# A minibinder for (2E)-enoyl-[ACP] glycyltransferase, mutation by mutation

The starting design is a 66-residue minibinder that lays two helices against its target, (2E)-enoyl-[ACP] glycyltransferase, at a site made largely of loops and strands.

Target sequence: MQNLEITNIRQNNLRTRIEDGFVEKVMKPYRANTAYLQSAEFVQQPGQGLAGLTMEGVFNIPESCYIDDTGHFNAVEYNICYNQLGYVFLGHCIKNGLIPDLASYDEDTFFEKQLSNILIVKIASNYKKPINPKKFYGTYGVKSTTYKSKCIFLSTYCNFYDDNEGKSQGEVMLAILHP

Starting binder: GLEELLAEKARLQERMRSILRELLADDDAGESDANKRRAEELEAEFSEALNRNILVQMAIRRERAQ

Structure prediction before any mutation:
């Protein structure tokens, strides 16, 4: 009992399951068999501001959408899954008004502009150990935002991992056009 | 108690929403030094309200788990 209590002394975060309907709406633009994100959970760490907000996702890639199956999670899958988890993160944060630099967006304009206004400017990713594409997890967060007259820049990160030490890490700069 | 926590959550959520409306109005007013300082002050207040809102929500969950 005491060892369990000591082991269970953890910093508590506020964890909120994203409704399946919201995830489905974000995934709606995706072609058949390319909506890899299955579920998402929003995590809020007190006292960390923007850096304390993350989205965790569960993914399944049944087969490659563009080439015969390589058996590996690679840069193409990273980019696709980055976008899917990132859309859920941004949509949720905009809906709930959690990112001041995005105050010009609301839920309706997010869904209207989801595909046209959110652009990858730079991506750097590592593929340290092969990830099992049939079941893996992602963590998405924002390091900083910079408001400019032409767009809002977001410095983001997204890390994927599986149950067998598979691991991929990346940092991505987004430019979000004003709505 | 729980009723007090729910009222505080609602108050914080309304304050956060009000701050976003002010930030949006300040963008329309341009980029003077006064506007930049006000925006920085509002962003700091927003961060503080967000932190308290997270803590209040965690407290609500603890109350409901009893």
């Amino acid at each position: 009992m005491q060892n369990l209590e000591i082991t269970n002394i953890r910093q508590n975060n506020l964890r909120t399951r994203i409704e399946d309907g919201f995830v489905e709406k974000v995934m709606k633009p995706y072609r058949a068999n390319t909506a890899y994100l299955q579920s998402a959970e929003f995590v809020q760490q007190p006292g960390q501001g923007l850096a304390g907000l993350t989205m965790e996702g569960v993914f399944n890639i049944p087969e490659s959408c563009y080439i015969d199956d390589t058996g590996h999670f690679n840069a193409v899958e990273y980019n696709i899954c980055y976008n899917q988890l990132g859309y859920v993160f941004l949509g949720h944060c905009i809906k709930n008004g959690l990112i001041p630099d995005l105050a010009s967006y609301d839920e309706d304009t997010f869904f209207e502009k989801q595909l046209s206004n959110i652009l990858i400017v730079k991506i750097a990713s590592n593929y340290k150990k092969p990830i099992n594409p049939k079941k893996f997890y992602g963590t998405y967060g924002v390091k900083s935002t910079t408001y400019k007259s032409k767009c809002i820049f977001l410095s983001t990160y997204c890390n994927f991992y599986d149950d067998n030490e598979g691991k991929s890490q990346g940092e991505v700069m987004l430019a979000i056009l004003h709505p | 108690g729980l009723e007090e926590l729910l009222a505080e959550k609602a108050r914080l959520q309304e304050r956060m929403r009000s701050i976003l409306r002010e930030l949006l109005a300040d963008d329309d007013a341009g980029e003077s030094d006064a506007n930049k300082r006000r925006a920085e002050e509002l962003e700091a207040e927003f961060s503080e309200a967000l932190n308290r809102n997270i803590l209040v929500q965690m407290a609500i969950r603890r109350e409901r788990a009893q």

From the binder's first helix, Leu20 rests on target Gly97, Pro100 and Ala103, while Leu24 meets target Ser104 and Asp27 meets target Tyr147. From the second, Phe46 lies against target Leu98 and Pro100, and Asn51 hydrogen-bonds to target Gly47. Farther along, binder Ile54, Gln57, Met58 and Arg61 gather around target Leu14.

All structures and outcomes here are computed predictions, not measurements, and real binding may differ. Each mutant of the binder is compared with the parent sequence, meaning the best design so far.

## Leu20Arg

Q: Binder Leu20, in the first helix, touches target Gly97, Pro100 and Ala103. True or false: Leu20Arg strengthens predicted binding.

A: False; predicted binding gets much weaker. The mutant cannot be placed on the target with confidence. In this sequence, a charged side chain may be a poor substitute for leucine on a largely nonpolar patch.

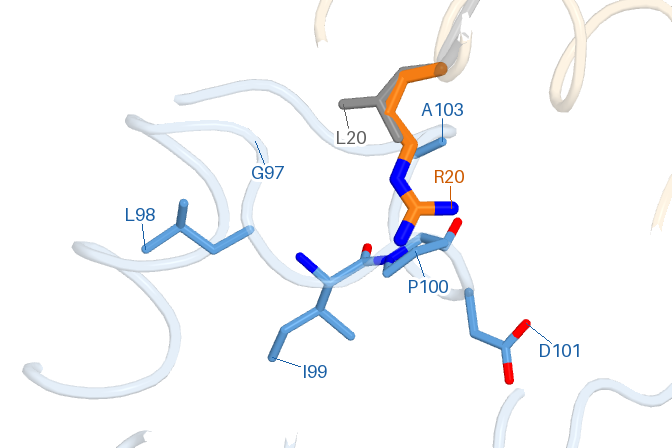
Leu20Arg is overlaid on the parent's pose near target Gly97, Pro100, Asp101 and Ala103, with the old side chain gray, the new one orange and target residues blue. Each close-up shows one of several predicted models, with close polar atoms joined by dashes; the text follows the consensus of the predictions, so the two can differ.

## Phe46Val

Q: In the second helix, binder Phe46 lies against target Leu98 and Pro100. Would Phe46Val be expected to compromise the binder's hold?

A: Yes, the predicted hold loosens severely, and no reliable binding position emerges. Valine is also hydrophobic, but probably too short to cover the surface that the ring reaches.

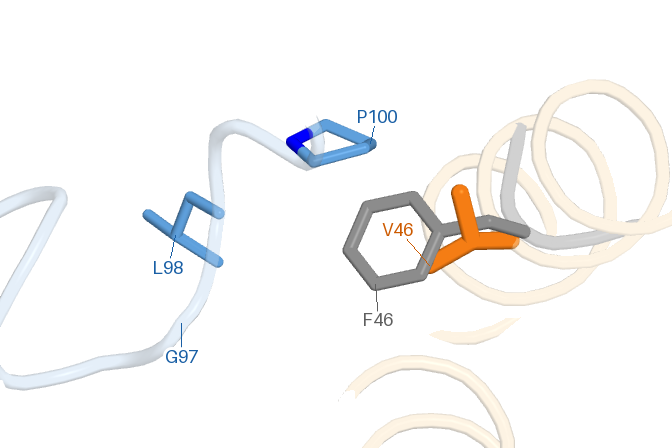
Phe46Val is overlaid on the parent's pose beside target Gly97, Leu98 and Pro100.

## Glu43Leu

Q: Binder Glu43, in the second helix, sits near another negative charge, target Asp101. Claim: the Glu43Leu mutant is a better predicted binder than the parent sequence. Agree or disagree?

A: Disagree; it is predicted to bind worse. The binder docks differently, with Leu43 against target Leu119, Ala175 and Leu177. The repulsion is gone, but the added hydrophobic side chain may favor a competing placement.

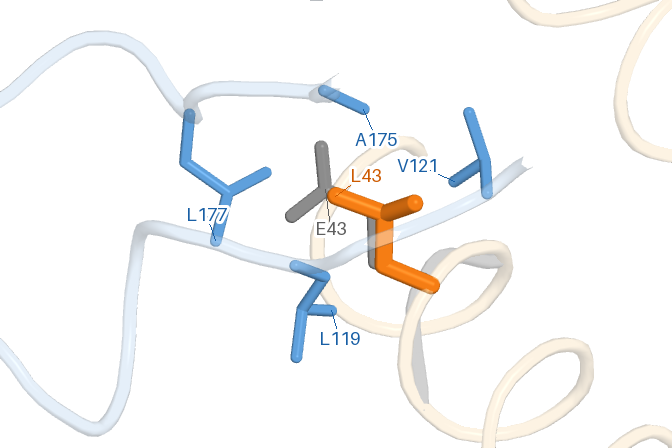
Glu43Leu appears near target Leu119, Ala175 and Leu177, with the old binder superposed on the new pose.

## Asp28Gln

Q: Binder Asp28, in the first helix, has no lasting contact with the target. Say whether Asp28Gln hurts or helps modelled binding.

A: It helps, and the mutant becomes the parent sequence. Gln28 makes no consistent contact either, although binder Leu55 now touches target Ile6. The contacts offer no clear explanation for the gain.

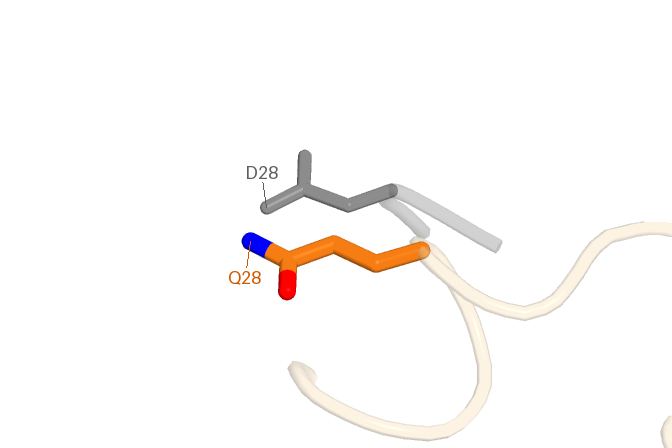
Asp28Gln is shown with no target residue near enough to draw.

## Leu50Tyr

Q: Binder Leu50, in the second helix, only grazes target Gln44 and Leu98. Assume Leu50Tyr is introduced. Is binding predicted to drop?

A: Yes, it is predicted to drop steeply, and the binder's placement becomes uncertain. Light contact need not mean spare room: tyrosine's long, rigid side chain may not fit where leucine does.

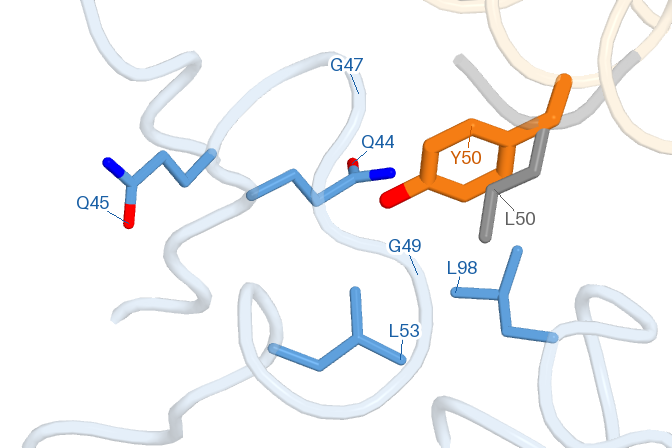
Leu50Tyr is shown among target Gln44, Gly49, Leu53 and Leu98.

## Leu20Phe and Arg62Tyr

Q: Binder Leu20 rests on target Gly97, Pro100 and Ala103, while Arg62, late in the second helix, touches target Ile9. True or false: Leu20Phe with Arg62Tyr strengthens predicted binding.

A: False; predicted binding gets weaker. Phe20 keeps leucine's partners and adds target Ile99, while Tyr62 retains target Ile9 and hydrogen-bonds to target Glu5. These added contacts do not explain the loss, and neither mutation can be blamed individually.

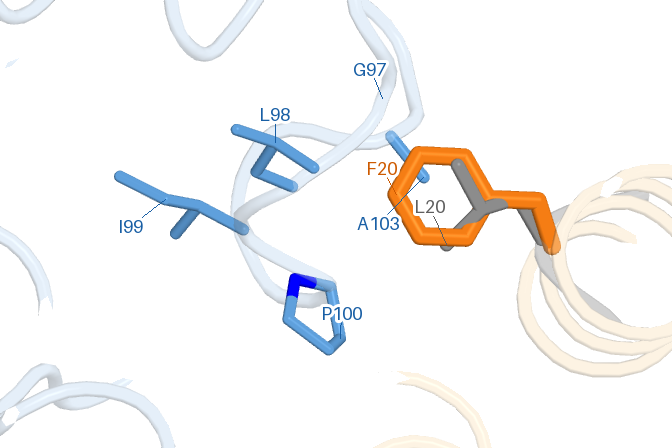
Leu20Phe is shown beside target Gly97, Ile99, Pro100 and Ala103.

## Leu24Ala

Q: In the parent sequence, first-helix Leu24 leans on target Ala103 and Ser104. Would Leu24Ala likely compromise the modelled hold?

A: Unlikely; the predicted hold stays about the same, and the parent sequence is kept. Ala24 just brushes target Ala103, while binder Leu23 picks up target Pro100, which may offset the lost packing.

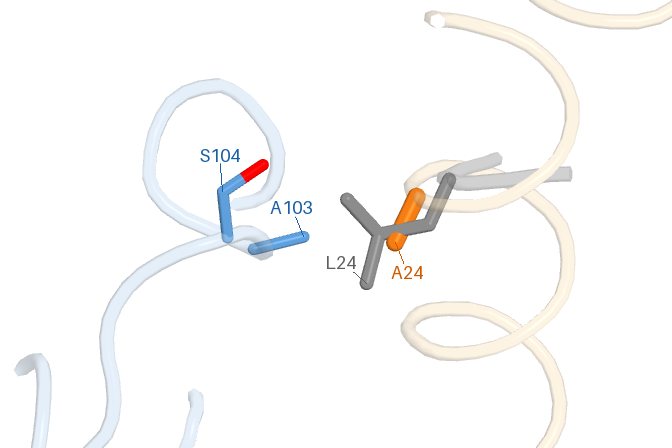
Leu24Ala is shown next to target Ala103 and Ser104.

## Leu20Arg with Gln28 in place

Q: The parent sequence now carries Gln28, and its Leu20 still touches target Gly97, Pro100 and Ala103. Claim: Leu20Arg makes it a better predicted binder. Agree or disagree?

A: Disagree; it is predicted to bind far worse. Arg20 reaches the same target residues, but binder Leu24 loses target Ser104. The arginine makes no hydrogen bond to the target here, so its charge may be partly buried without compensation.

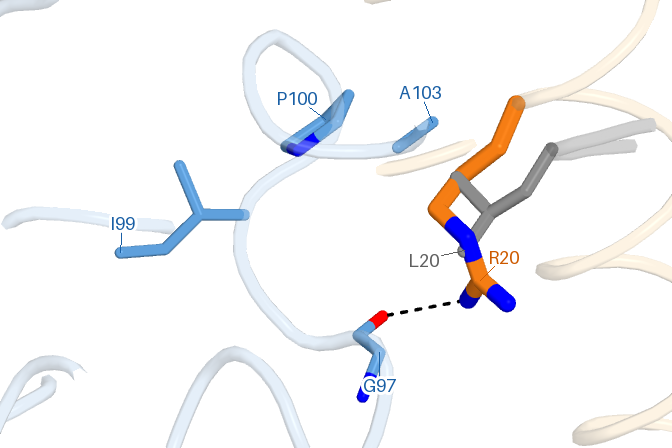
Leu20Arg is shown against target Gly97, Ile99, Pro100 and Ala103.

## Leu50Ile and Glu63Lys

Q: On the binder's second helix, Leu50 lightly touches target Gln44 and Leu98, and Glu63 lies near the like-charged target Glu5. Say whether Leu50Ile with Glu63Lys hurts or helps predicted binding.

A: The pair hurts badly, leaving no dependable model of the complex. Isoleucine branches near the backbone and may suit this helix less well than leucine, but its effect cannot be separated from that of the charge reversal.

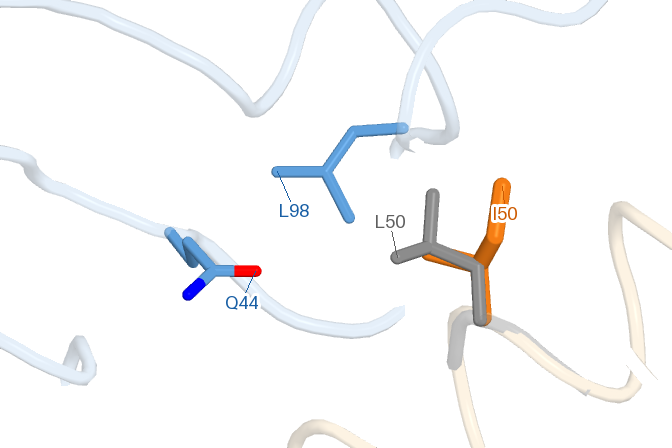
Leu50Ile is overlaid on the parent's pose near target Gln44 and Leu98.

## Met58Ile and Arg61Val

Q: In the second helix, binder Met58 contacts target Ile9, Asn12, Asn13, Leu14 and Pro46. Binder Arg61 rests on target Leu14 and hydrogen-bonds to the target's Thr16 and Arg15 backbone. Assume Met58Ile and Arg61Val are introduced. Is binding predicted to drop?

A: Yes, a large drop is predicted, with no trustworthy placement. Valine's side chain cannot make arginine's hydrogen bonds, a plausible cause, although this mutant alone cannot apportion the loss.

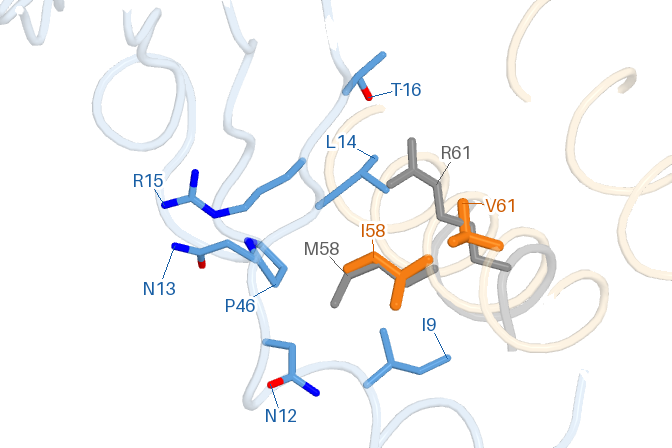
Met58Ile and Arg61Val are overlaid on the parent's pose near target Asn12, Leu14, Arg15, Thr16 and Pro46.

## Asp27Asn

Q: Binder Asp27, in the first helix, lies against target Tyr147 and hydrogen-bonds to it. True or false: Asp27Asn strengthens predicted binding.

A: True, predicted binding improves, and this mutant becomes the parent sequence. Asn27 stays against target Tyr147 without the hydrogen bond, and binder Leu55 loses target Ile6. Removing a negative charge near target Asp101 may outweigh those losses, and binder Leu23 also gains contact with target Pro100.

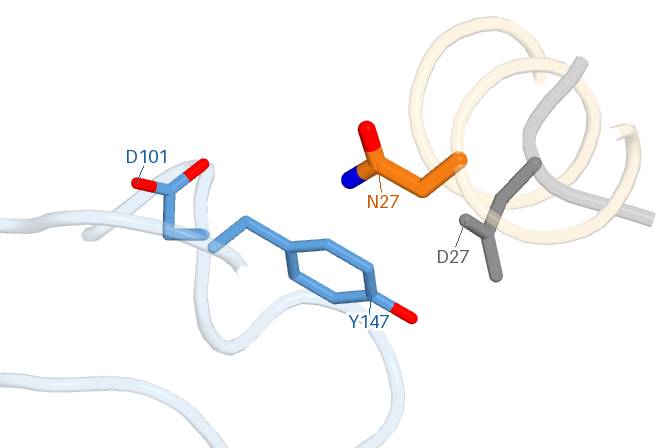
Asp27Asn is shown with target Asp101 and Tyr147.

## Met58Ile

Q: Binder Met58 now touches target Asn12, Asn13, Leu14 and Pro46. Would Met58Ile alone be expected to compromise the hold?

A: Unlikely; the computed hold is about equal, and the parent sequence stands. Ile58 keeps only target Leu14, so methionine's wider reach seems dispensable. This points to Arg61Val as the likelier problem in the earlier pair, though the parent sequence has since changed.

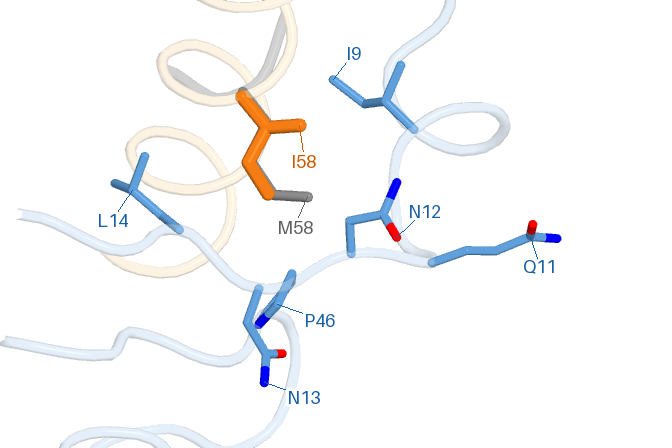
Met58Ile is shown near target Asn12, Asn13, Leu14 and Pro46.

## Asn51Trp

Q: Binder Asn51, in the second helix, hydrogen-bonds to the backbone of target Gly47. Claim: the Asn51Trp mutant is a better predicted binder than the parent sequence. Agree or disagree?

A: Disagree; predicted binding is far worse, and the binder finds no convincing position. A small amide can approach a loop's backbone closely, whereas tryptophan probably crowds the loop and forfeits the bond.

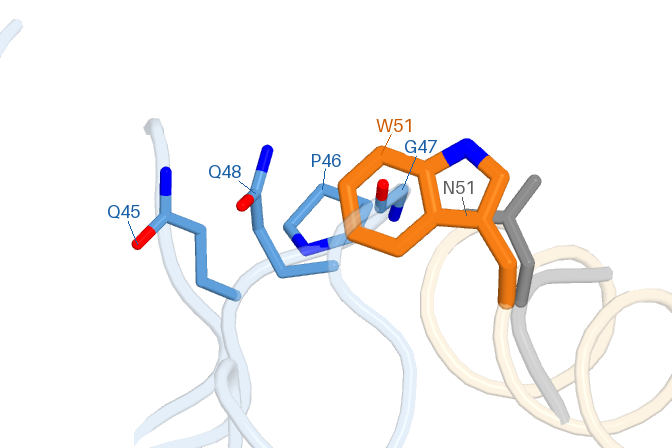
Asn51Trp is overlaid on the parent's pose beside target Gln45, Pro46, Gly47 and Gln48.

## Leu23Met

Q: Binder Leu23, in the first helix, rests against target Pro100. Say whether Leu23Met hurts or helps modelled binding.

A: Neither, so leucine stays. Met23 touches the same proline, suggesting that either hydrophobic side chain can supply this contact.

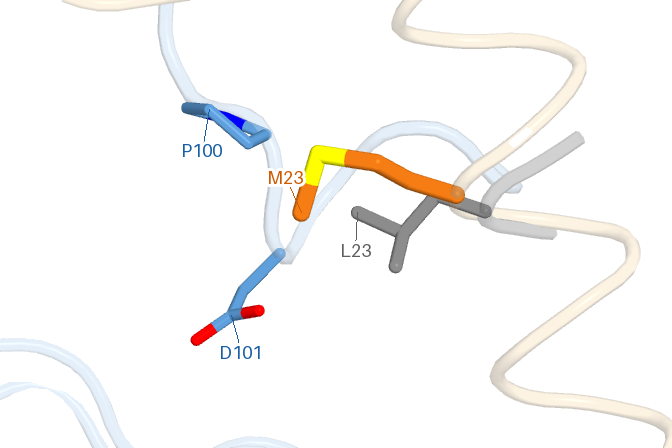
Leu23Met is shown beside target Pro100 and Asp101.

## Ser47Ala

Q: Binder Ser47, in the second helix, makes only glancing contact with target Gly49. Assume Ser47Ala is introduced. Is binding predicted to drop?

A: No, it is predicted to stay roughly level, and the mutation is not carried forward. Ala47 has no persistent target contact, so the serine hydroxyl apparently contributes little.

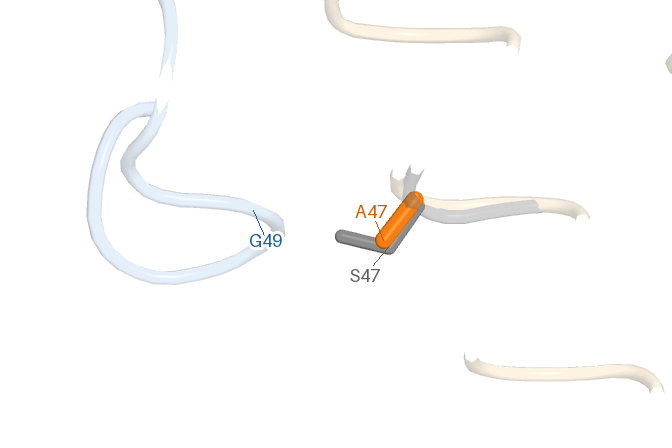
Ser47Ala is shown near target Gly49.

## Phe46Tyr

Q: The ring of binder Phe46 covers target Leu98 and Pro100. True or false: Phe46Tyr strengthens predicted binding.

A: False; predicted binding gets much weaker. Tyr46 keeps both contacts and adds a hydrogen bond to the backbone of target Gly97, so the contacts alone do not explain the loss. Stripping water from the hydroxyl and fitting it in may cost more than the bond returns.

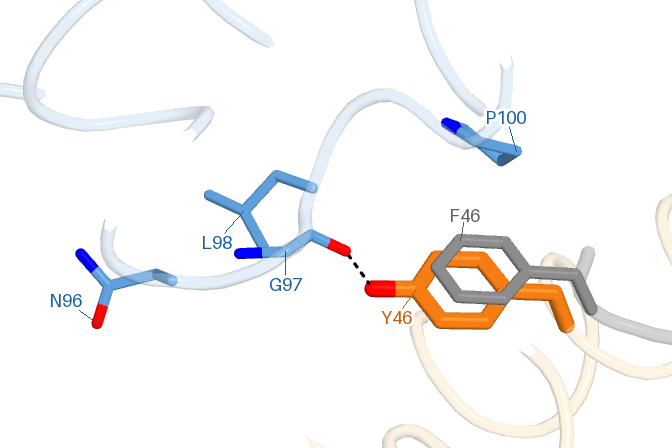
Phe46Tyr is shown with target Asn96, Gly97, Leu98 and Pro100.

## Leu20Arg and Glu43Arg

Q: Binder Leu20 sits on target Gly97, Pro100 and Ala103, and binder Glu43 remains near the like-charged target Asp101. Would Leu20Arg with Glu43Arg likely compromise the modelled hold?

A: Unlikely; the hold is predicted to tighten, and both mutations enter the parent sequence. Arg43 forms a salt bridge with target Asp101, while Arg20 keeps leucine's contacts and hydrogen-bonds to the backbone of target Gly97. Target Asp101 also gains packing from binder Leu23 and a hydrogen bond from binder Asn27, and binder Asn51 settles against target Gly47.

Turning repulsion into attraction plausibly seats the binder so that Arg20, harmful in earlier mutants, finds a partner. However, Glu43Arg is not tested alone, and those mutants lack Asn27, so the credit belongs to the combination.

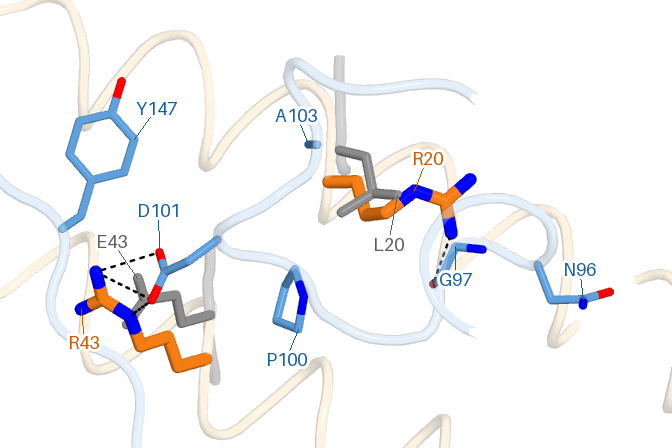
Leu20Arg and Glu43Arg are shown with target Gly97, Pro100, Asp101 and Ala103.

## Glu31Asn

Q: Binder Glu31, in the loop between the helices, skims target Lys148 and Ser149. Claim: the Glu31Asn mutant is a better predicted binder than the parent sequence. Agree or disagree?

A: Disagree; predicted binding is about equal, and the parent sequence is retained. Asn31 has no stable target contact, while binder Glu8 now touches target Met1. This loop position is probably too peripheral to matter much.

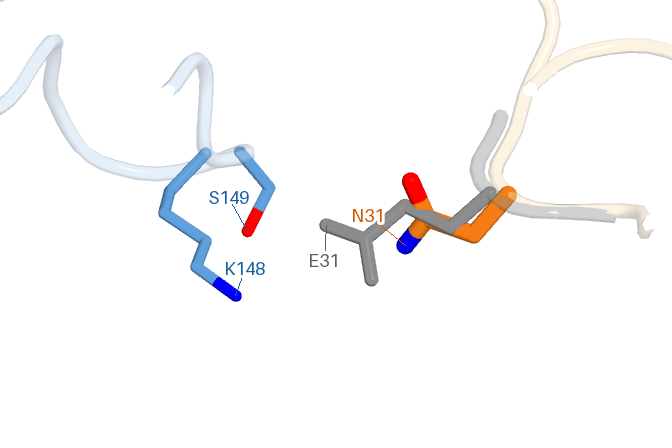
Glu31Asn is shown near target Lys148 and Ser149.

## Leu20Arg, Asp27Asn, Asp28Gln and Glu43Arg together

The best design overall carries these four mutations. It is predicted to bind far better than the starting design, and its interface is modelled with confidence.

Final binder: GLEELLAEKARLQERMRSIRRELLADNQAGESDANKRRAEELRAEFSEALNRNILVQMAIRRERAQ

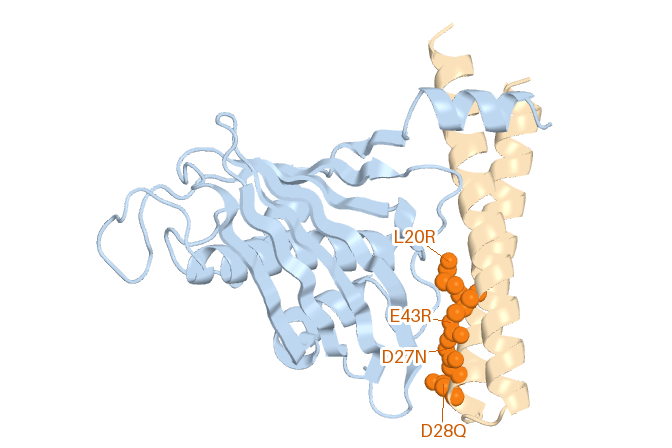
The whole final complex shows the target in pale blue and the binder in pale orange, with side chains that differ from the start as orange spheres.

## What this target wants from a binder

Around target Leu98 and Pro100, the predictions favor nonpolar cover, especially phenylalanine at binder position 46, with leucine or methionine at 23. Near target Asp101, they favor replacing the binder's acids with polar or positive partners: asparagine at 27, and arginine at 43 together with arginine at 20. Without that combination, leucine fares better than arginine at 20. Glutamine is preferred to aspartate at binder position 28, for unclear reasons.

Along the second helix, the predictions favor keeping binder Leu50, the small amide of Asn51 for the backbone around target Gly47, and Arg61 for its hydrogen bonds to target Arg15 and Thr16. Binder Ile54 and Leu55 add hydrophobic packing around target Pro46, though no mutant tests them. Binder positions 24, 31, 47 and 58 tolerate the substitutions tried.

In the binder, the predictions disfavor bulky aromatics at 50 and 51, a shorter or hydroxyl-bearing side chain at 46, and leucine at 43. Extra contacts alone are an unreliable guide, since a mutant can gain a hydrogen bond and still be predicted to bind worse.